Biochemist: The starting design is a nanobody against a DUF5611 family protein from Methanomicrobiales.

Target: MEEFEVKRGSTKDLASRIPIELSRHFGCEPEPAGGGFAIAYGAIRRLIATPGPEGKTLRVEIETDPSVDDDAVILDTIRKRNAFLEGATGFSSKERVKRSKKKAGA

Starting nanobody: DVQLVESGGGVVQPGGSLRLSCVASGYTVSTMSTGWYRQAPGKEREKVAHIYTSGSTEYADSAKGRFTISRDESKNTVYLQMNSLRPEDTAAYYCRALVLAKLAYYWGQGTLVTVSS

Predicted starting complex, target first:
Amino acid sequence: MEEFEVKRGSTKDLASRIPIELSRHFGCEPEPAGGGFAIAYGAIRRLIATPGPEGKTLRVEIETDPSVDDDAVILDTIRKRNAFLEGATGFSSKERVKRSKKKAGA
Amino acid sequence: DVQLVESGGGVVQPGGSLRLSCVASGYTVSTMSTGWYRQAPGKEREKVAHIYTSGSTEYADSAKGRFTISRDESKNTVYLQMNSLRPEDTAAYYCRALVLAKLAYYWGQGTLVTVSS
Repeated sequence: MEEFEVKRGSTKDLASRIPIELSRHFGCEPEPAGGGFAIAYGAIRRLIATPGPEGKTLRVEIETDPSVDDDAVILDTIRKRNAFLEGATGFSSKERVKRSKKKAGA
Repeated sequence: DVQLVESGGGVVQPGGSLRLSCVASGYTVSTMSTGWYRQAPGKEREKVAHIYTSGSTEYADSAKGRFTISRDESKNTVYLQMNSLRPEDTAAYYCRALVLAKLAYYWGQGTLVTVSS
């Protein structure tokens, strides 16, 4: 489980945007799951995304498929996961790493 | 976090040999899909050799028969043995590790190889 900060202008409606962003970037129909939505795609066996309190964070749990040993599939999956995270949170991959370091969290 | 550090580059005469090392920290090399790439001045970065998590290897046509990629789990290192070096092998060499469990990839800083008489 990872928890990502959501950009201030992106926090309202996060719950409704999650399935839209999942569908947009992964190209498959998300399923309701545990207060959020889930998909399977490429090297991801299951990704579940759930809004945190007041939409201030995005909670993401990913189970990868260890049988995938095709770089192109894995790289495409990474790209789509990053695009989803940017669409949902409002922060790029570089911004998310920088903000994670500032929290000095476990 | 995962970090990769290359070493072993240098200046060598045509026909010579070098062994490049890519030392990983923060993750185990046996669970990485790791490639060596090179970029000559004015050219795009290109894959030279790859070792998959399974241990299977793959080589660019320009490297086949001359270069060997391998890994040593005890040193958490991926190697590129380069033999029969030619001037056209002159480039900055980079390792990239693809870590499925993190859905992430990482680049090293590069090491310079110059093949010159």

With residues numbered sequentially along each chain, how does it sit?

Structural biologist: The structures and outcomes here all come from computational predictions of the interface, not from measurements. The nanobody's CDR3 covers a largely hydrophobic patch. Its Leu98, Leu100 and Tyr105 lie along a target helix bearing Ile74, Leu75 and Ile78, while its Leu103 reaches between that helix and the strand residues Ile44, Ile62 and Thr64. Nearby, the binder's Ser33 and His50 hydrogen-bond to the target's Asp71, and its Thr53 to the target's Asp69.

Biochemist: What does Leu100Met do in CDR3, where the leucine rests against the target's Thr64, Pro66 and Ile74?

Structural biologist: It is strongly disfavored by the calculation, and no reliable binding mode emerges. Methionine is also hydrophobic, so the site probably depends on leucine's compact, branched shape.

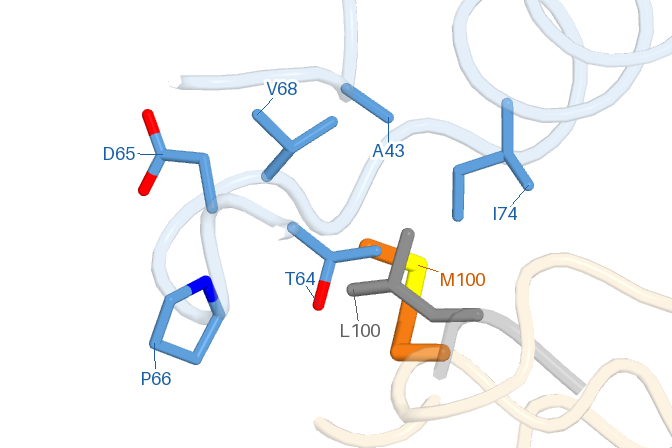
Leu100Met beside the target's Thr64, Pro66 and Ile74, with the old side chain gray, the new one orange and target residues blue. Here and below, any dashes link polar atoms that lie close in one sampled model; the discussion ignores those that don't recur across predictions.

Biochemist: And Thr53Arg, replacing the CDR2 threonine that hydrogen-bonds to the target's Asp69?

Structural biologist: That is predicted to strengthen binding, and it becomes the parent sequence. Arg53 forms a salt bridge with Asp69, bonds to it through its own backbone, and hydrogen-bonds to the target's backbone at Pro66 and Val68. A long, positive side chain seems well suited to this acidic loop, enough to outweigh the binder's Tyr105 losing contact with Ile78.

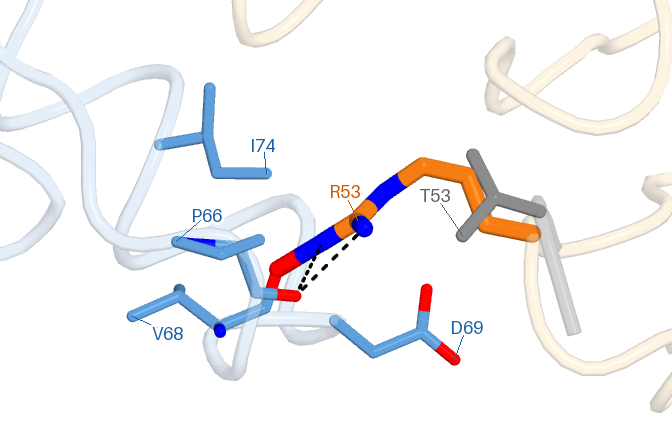
Thr53Arg with the target's Pro66, Val68 and Asp69.

Biochemist: Next door, the binder's Tyr52 leans on the target's Asp71. How does Tyr52Lys fare?

Structural biologist: It is predicted to be harmless but no improvement, so the parent keeps tyrosine. The lysine lies against Asp69 instead, without a salt bridge, apparently trading one contact for a comparable one.

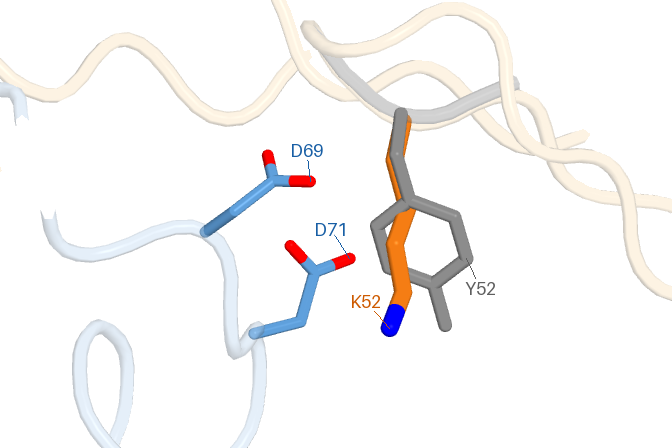
Tyr52Lys near the target's Asp69 and Asp71.

Biochemist: Consider Ser33Tyr + Tyr52Ala + Arg96Tyr + Leu103Val. Ser33 and Tyr52 meet the target's Asp71, Arg96 grazes Asp71 and Leu75, and Leu103 sits between helix and strands.

Structural biologist: This candidate underperforms badly in silico and cannot be placed on the target with confidence. Valine may be too short for the pocket and tyrosine too bulky at position 33, but the effects cannot be separated.

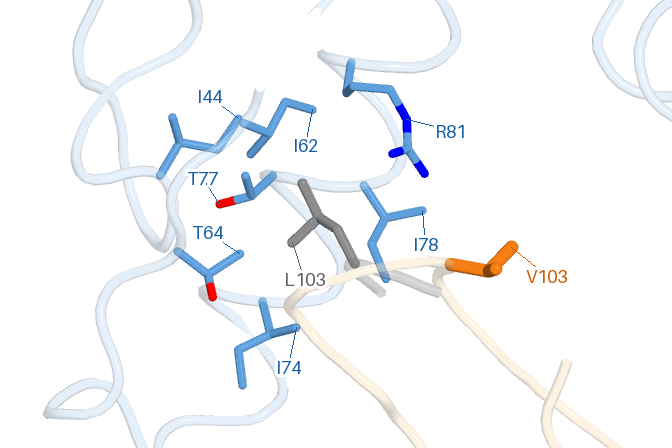
Leu103Val laid onto the parent's pose, among the target's Ile44, Ile62, Thr64 and Ile78.

Biochemist: What about Leu103Ser alone? That leucine touches the target's Ile44, Ile62, Thr64, Thr77 and Ile78, and its backbone hydrogen-bonds to Arg81.

Structural biologist: Binding is predicted to weaken sharply, with no dependable pose. A small, polar serine would leave the hydrophobic pocket unfilled, which suggests that this leucine is an anchor.

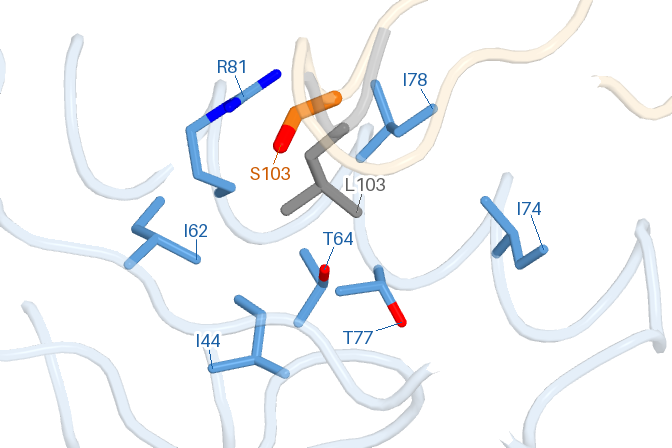
Leu103Ser laid onto the parent's pose, with the target's Ile44, Ile62, Ile78 and Arg81.

Biochemist: In CDR1, Val29 makes no consistent contact with the target. What happens with Val29Ala?

Structural biologist: The calculation is indifferent, and the parent stays. Alanine makes no lasting contact either, so the interface presumably has little to gain or lose.

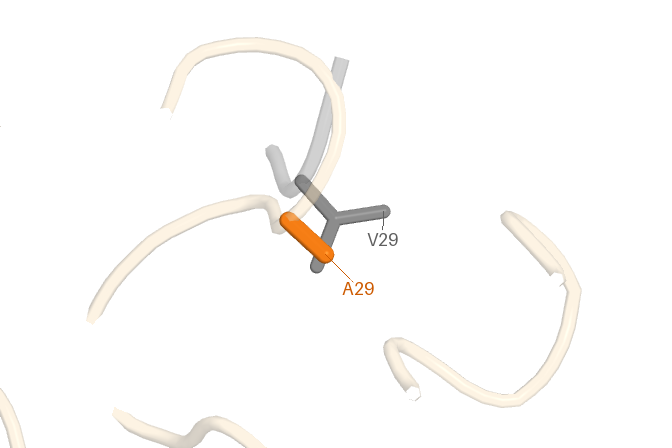
Val29Ala, with no target residue close enough to be drawn.

Biochemist: Take His50Arg + Leu98Trp + Leu100Glu + Leu103Glu. His50 bonds to the target's Asp71, Leu98 covers Asp71, Ile74 and Leu75, and the other leucines occupy the hydrophobic patch.

Structural biologist: The combination is predicted to be very harmful, and its placement is uncertain. Burying glutamates against nonpolar side chains is likely costly, though the bulky tryptophan or the arginine could also contribute.

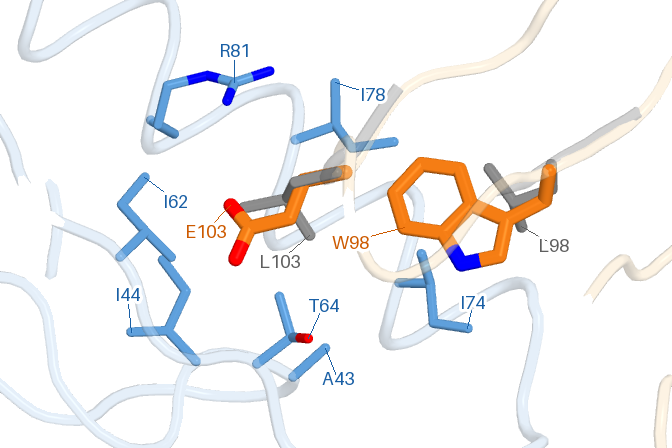
Leu103Glu and Leu98Trp laid onto the parent's pose, near the target's Ile44, Ile62, Ile74 and Ile78.

Biochemist: How about Arg96Ile + Leu98Gly + Leu100Gly + Tyr105Gly? Arg96 is peripheral, both leucines touch the target's Ile74, and Tyr105 lies on its Leu75.

Structural biologist: The calculation heavily disfavors it and finds no convincing complex. Glycines remove much of the surface that covers the helix and probably loosen CDR3 too, although no single mutation can be blamed.

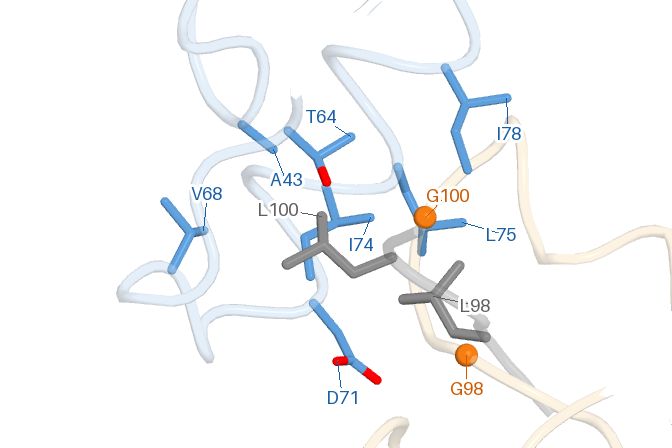
Leu100Gly and Leu98Gly laid onto the parent's pose, facing the target's Thr64, Asp71, Ile74 and Leu75.

Biochemist: And Arg53Asp + Leu100Ser + Leu103Tyr + Tyr105Ala? These replace the arginine paired with the target's Asp69 and the side chains on its Pro66, strand pocket and Leu75.

Structural biologist: It underperforms by a wide margin in silico, leaving no trustworthy pose. Aspartate would put a negative charge by Asp69 while the other mutations disturb the hydrophobic fit, and either could account for the result.

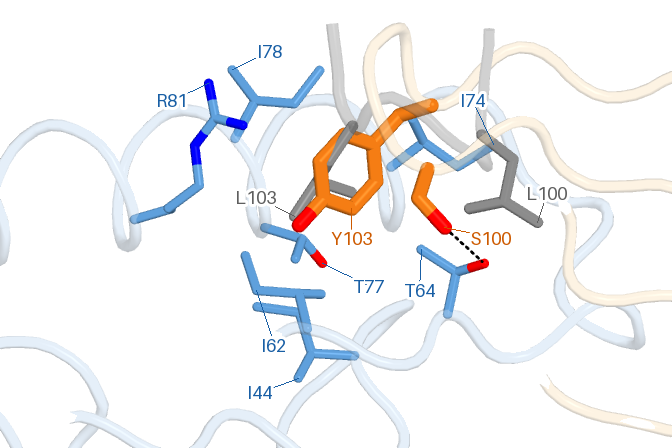
Leu103Tyr and Leu100Ser with the target's Ile44, Ile62, Thr64 and Ile74.

Biochemist: What does Leu103Phe do in the pocket formed by the target's Ile44, Ile62 and Ile78?

Structural biologist: It is predicted to weaken binding, so leucine stays. The ring still meets those isoleucines and Thr64, and lies against Arg81, but the Thr77 contact and the backbone hydrogen bond to Arg81 disappear. The binder's Leu100 picks up the target's Ala43, while its Arg53 loses the salt bridge. The larger ring seems to fit only by shifting the nanobody.

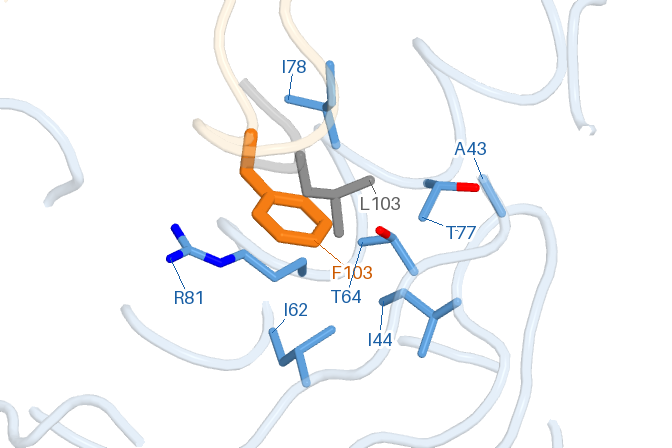
Leu103Phe among the target's Ile44, Ile62, Thr64, Ile78 and Arg81.

Biochemist: Ala101 in CDR3 just brushes the target's Thr64. What comes of Ala101Arg?

Structural biologist: Predicted binding is essentially unchanged, and the mutation is not kept. Arginine has the same marginal contact, so it probably points mostly into solvent.

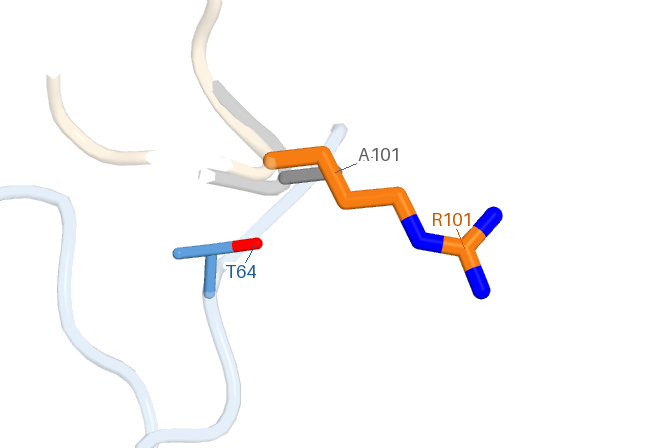
Ala101Arg beside the target's Thr64.

Biochemist: Then there is Ser33Thr + Tyr52Arg + Leu100Met + Leu103Glu, changing residues that meet the target's Asp71 and leucines that meet its Thr64.

Structural biologist: This is strongly disfavored by the calculation, with no well-defined docking. Leu100Met does comparable damage alone, and glutamate is a poor chemical match for the pocket, so we learn little about the threonine or arginine.

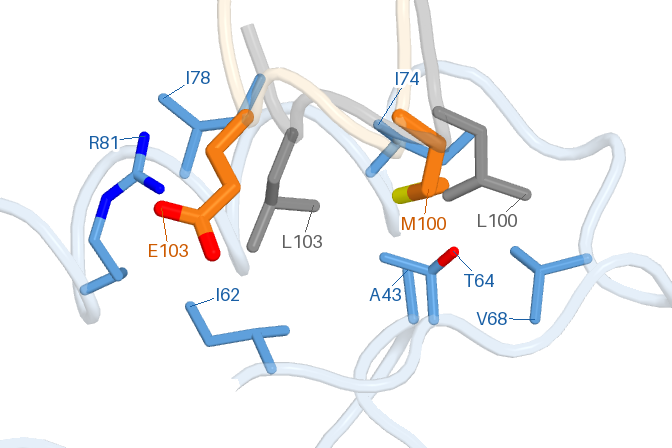
Leu103Glu and Leu100Met laid onto the parent's pose, near the target's Ile62, Thr64, Ile74 and Ile78.

Biochemist: Ser33 in CDR1 hydrogen-bonds to the target's Asp71. How does Ser33Lys compare?

Structural biologist: It is predicted to weaken binding greatly. The lysine does form a salt bridge with Asp71, but the binder's His50 and Leu98 lose their contacts with that aspartate, and its Ser54 loses a hydrogen bond to Asp69. Lysine likely needs more room than the site offers, so the new charge pair comes at its neighbors' expense.

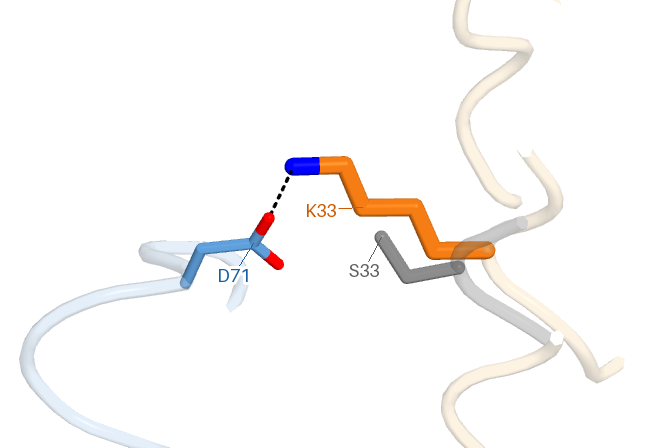
Ser33Lys with the target's Asp71.

Biochemist: What of Thr28Pro + Tyr52Lys + Ser54Asp + Leu98Ile? Thr28 has no regular partner, Tyr52 touches the target's Asp71, Ser54 bonds to Asp69, and Leu98 lies on the helix.

Structural biologist: This candidate outperforms the parent in silico and becomes the new parent sequence. Ile98 keeps the contacts with Asp71, Ile74 and Leu75, Lys52 moves to Asp69, and Pro28 stays off the interface. Asp54 hydrogen-bonds to Asp69 through its backbone, despite bringing like charges close. The contacts do not clearly explain the gain. Tyr52Lys was neutral alone, and the other mutations are not isolated.

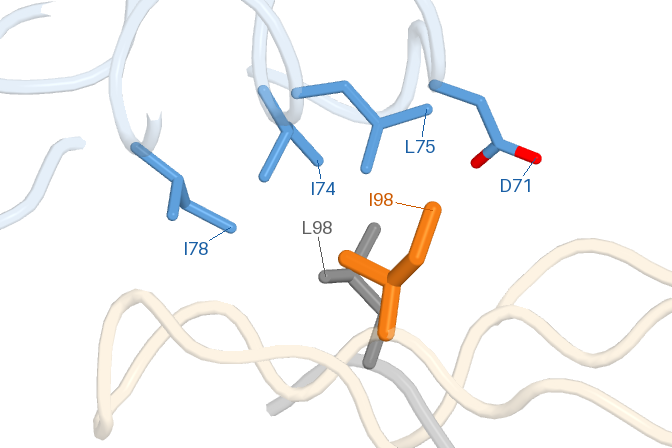
Leu98Ile against the target's Asp71, Ile74, Leu75 and Ile78.

Biochemist: At the base of CDR3, Arg96 only skims the target's Asp71 and Leu75. What is the effect of Arg96Tyr?

Structural biologist: It is predicted to be harmful, so arginine remains. Tyrosine retains only a faint contact with Asp71. Such light contacts explain little, though arginine may supply useful positive charge near the aspartate or support the loop.

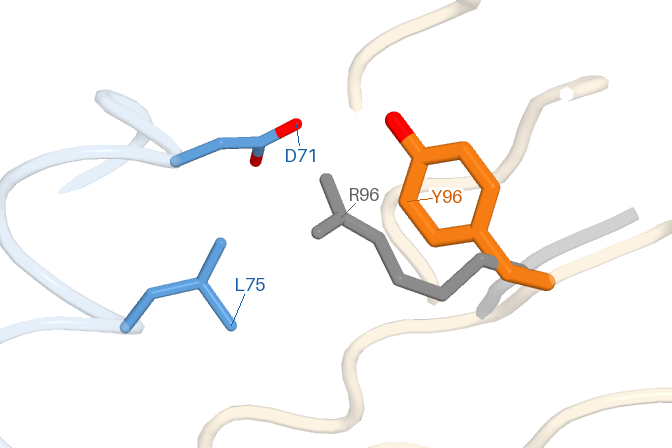
Arg96Tyr near the target's Asp71 and Leu75.

Biochemist: And Lys102Leu, at a CDR3 position that hardly reaches the target's Arg81?

Structural biologist: The result is neutral in silico, and the parent is unchanged. Leucine is just as marginal a neighbor to Arg81, suggesting that this side chain contributes little.

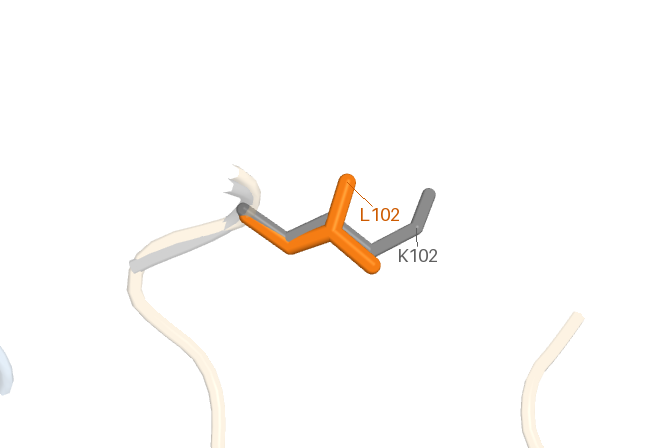
Lys102Leu, with no target residue near enough to be shown.

Biochemist: Which design comes out best overall?

Structural biologist: The one carrying Thr28Pro + Tyr52Lys + Thr53Arg + Ser54Asp + Leu98Ile. It outperforms the starting design in silico, and its interface is predicted with confidence.

Final nanobody: DVQLVESGGGVVQPGGSLRLSCVASGYPVSTMSTGWYRQAPGKEREKVAHIKRDGSTEYADSAKGRFTISRDESKNTVYLQMNSLRPEDTAAYYCRAIVLAKLAYYWGQGTLVTVSS

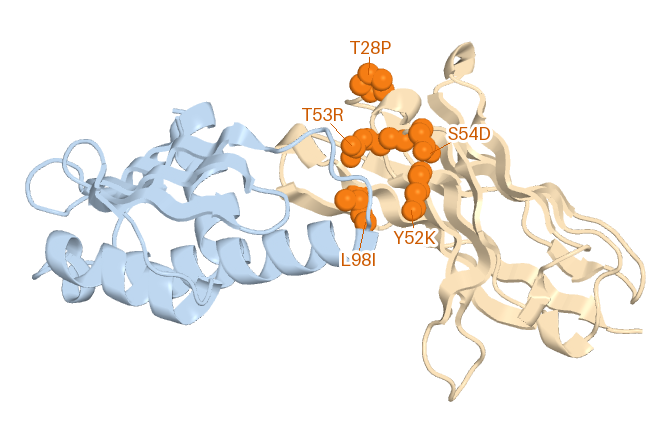
The whole final complex, with the target pale blue, the binder pale orange and side chains that differ from the start as orange spheres.

Biochemist: So what does this target want from a binder?

Structural biologist: The predictions favor branched hydrophobic side chains in CDR3. Leucine at 103 fills the pocket by the target's Ile44, Ile62 and Ile78, with its backbone bonded to Arg81. Leucine at 100 covers Thr64, Pro66 and Ile74, while isoleucine or leucine at 98 and tyrosine at 105 lie along the helix. For the acidic edge, they favor arginine at 53 to engage Asp69 and the loop backbone, a small serine at 33 to bond with Asp71, and keeping Arg96. The binder's positions 29, 52, 101 and 102 tolerate the substitutions tried.

They disfavor shrinking or enlarging Leu103, swapping Leu100 even for methionine and, judging from combined mutations, putting charges or glycines on the hydrophobic patch. They also warn against lysine at 33, where gaining a salt bridge costs the surrounding contacts.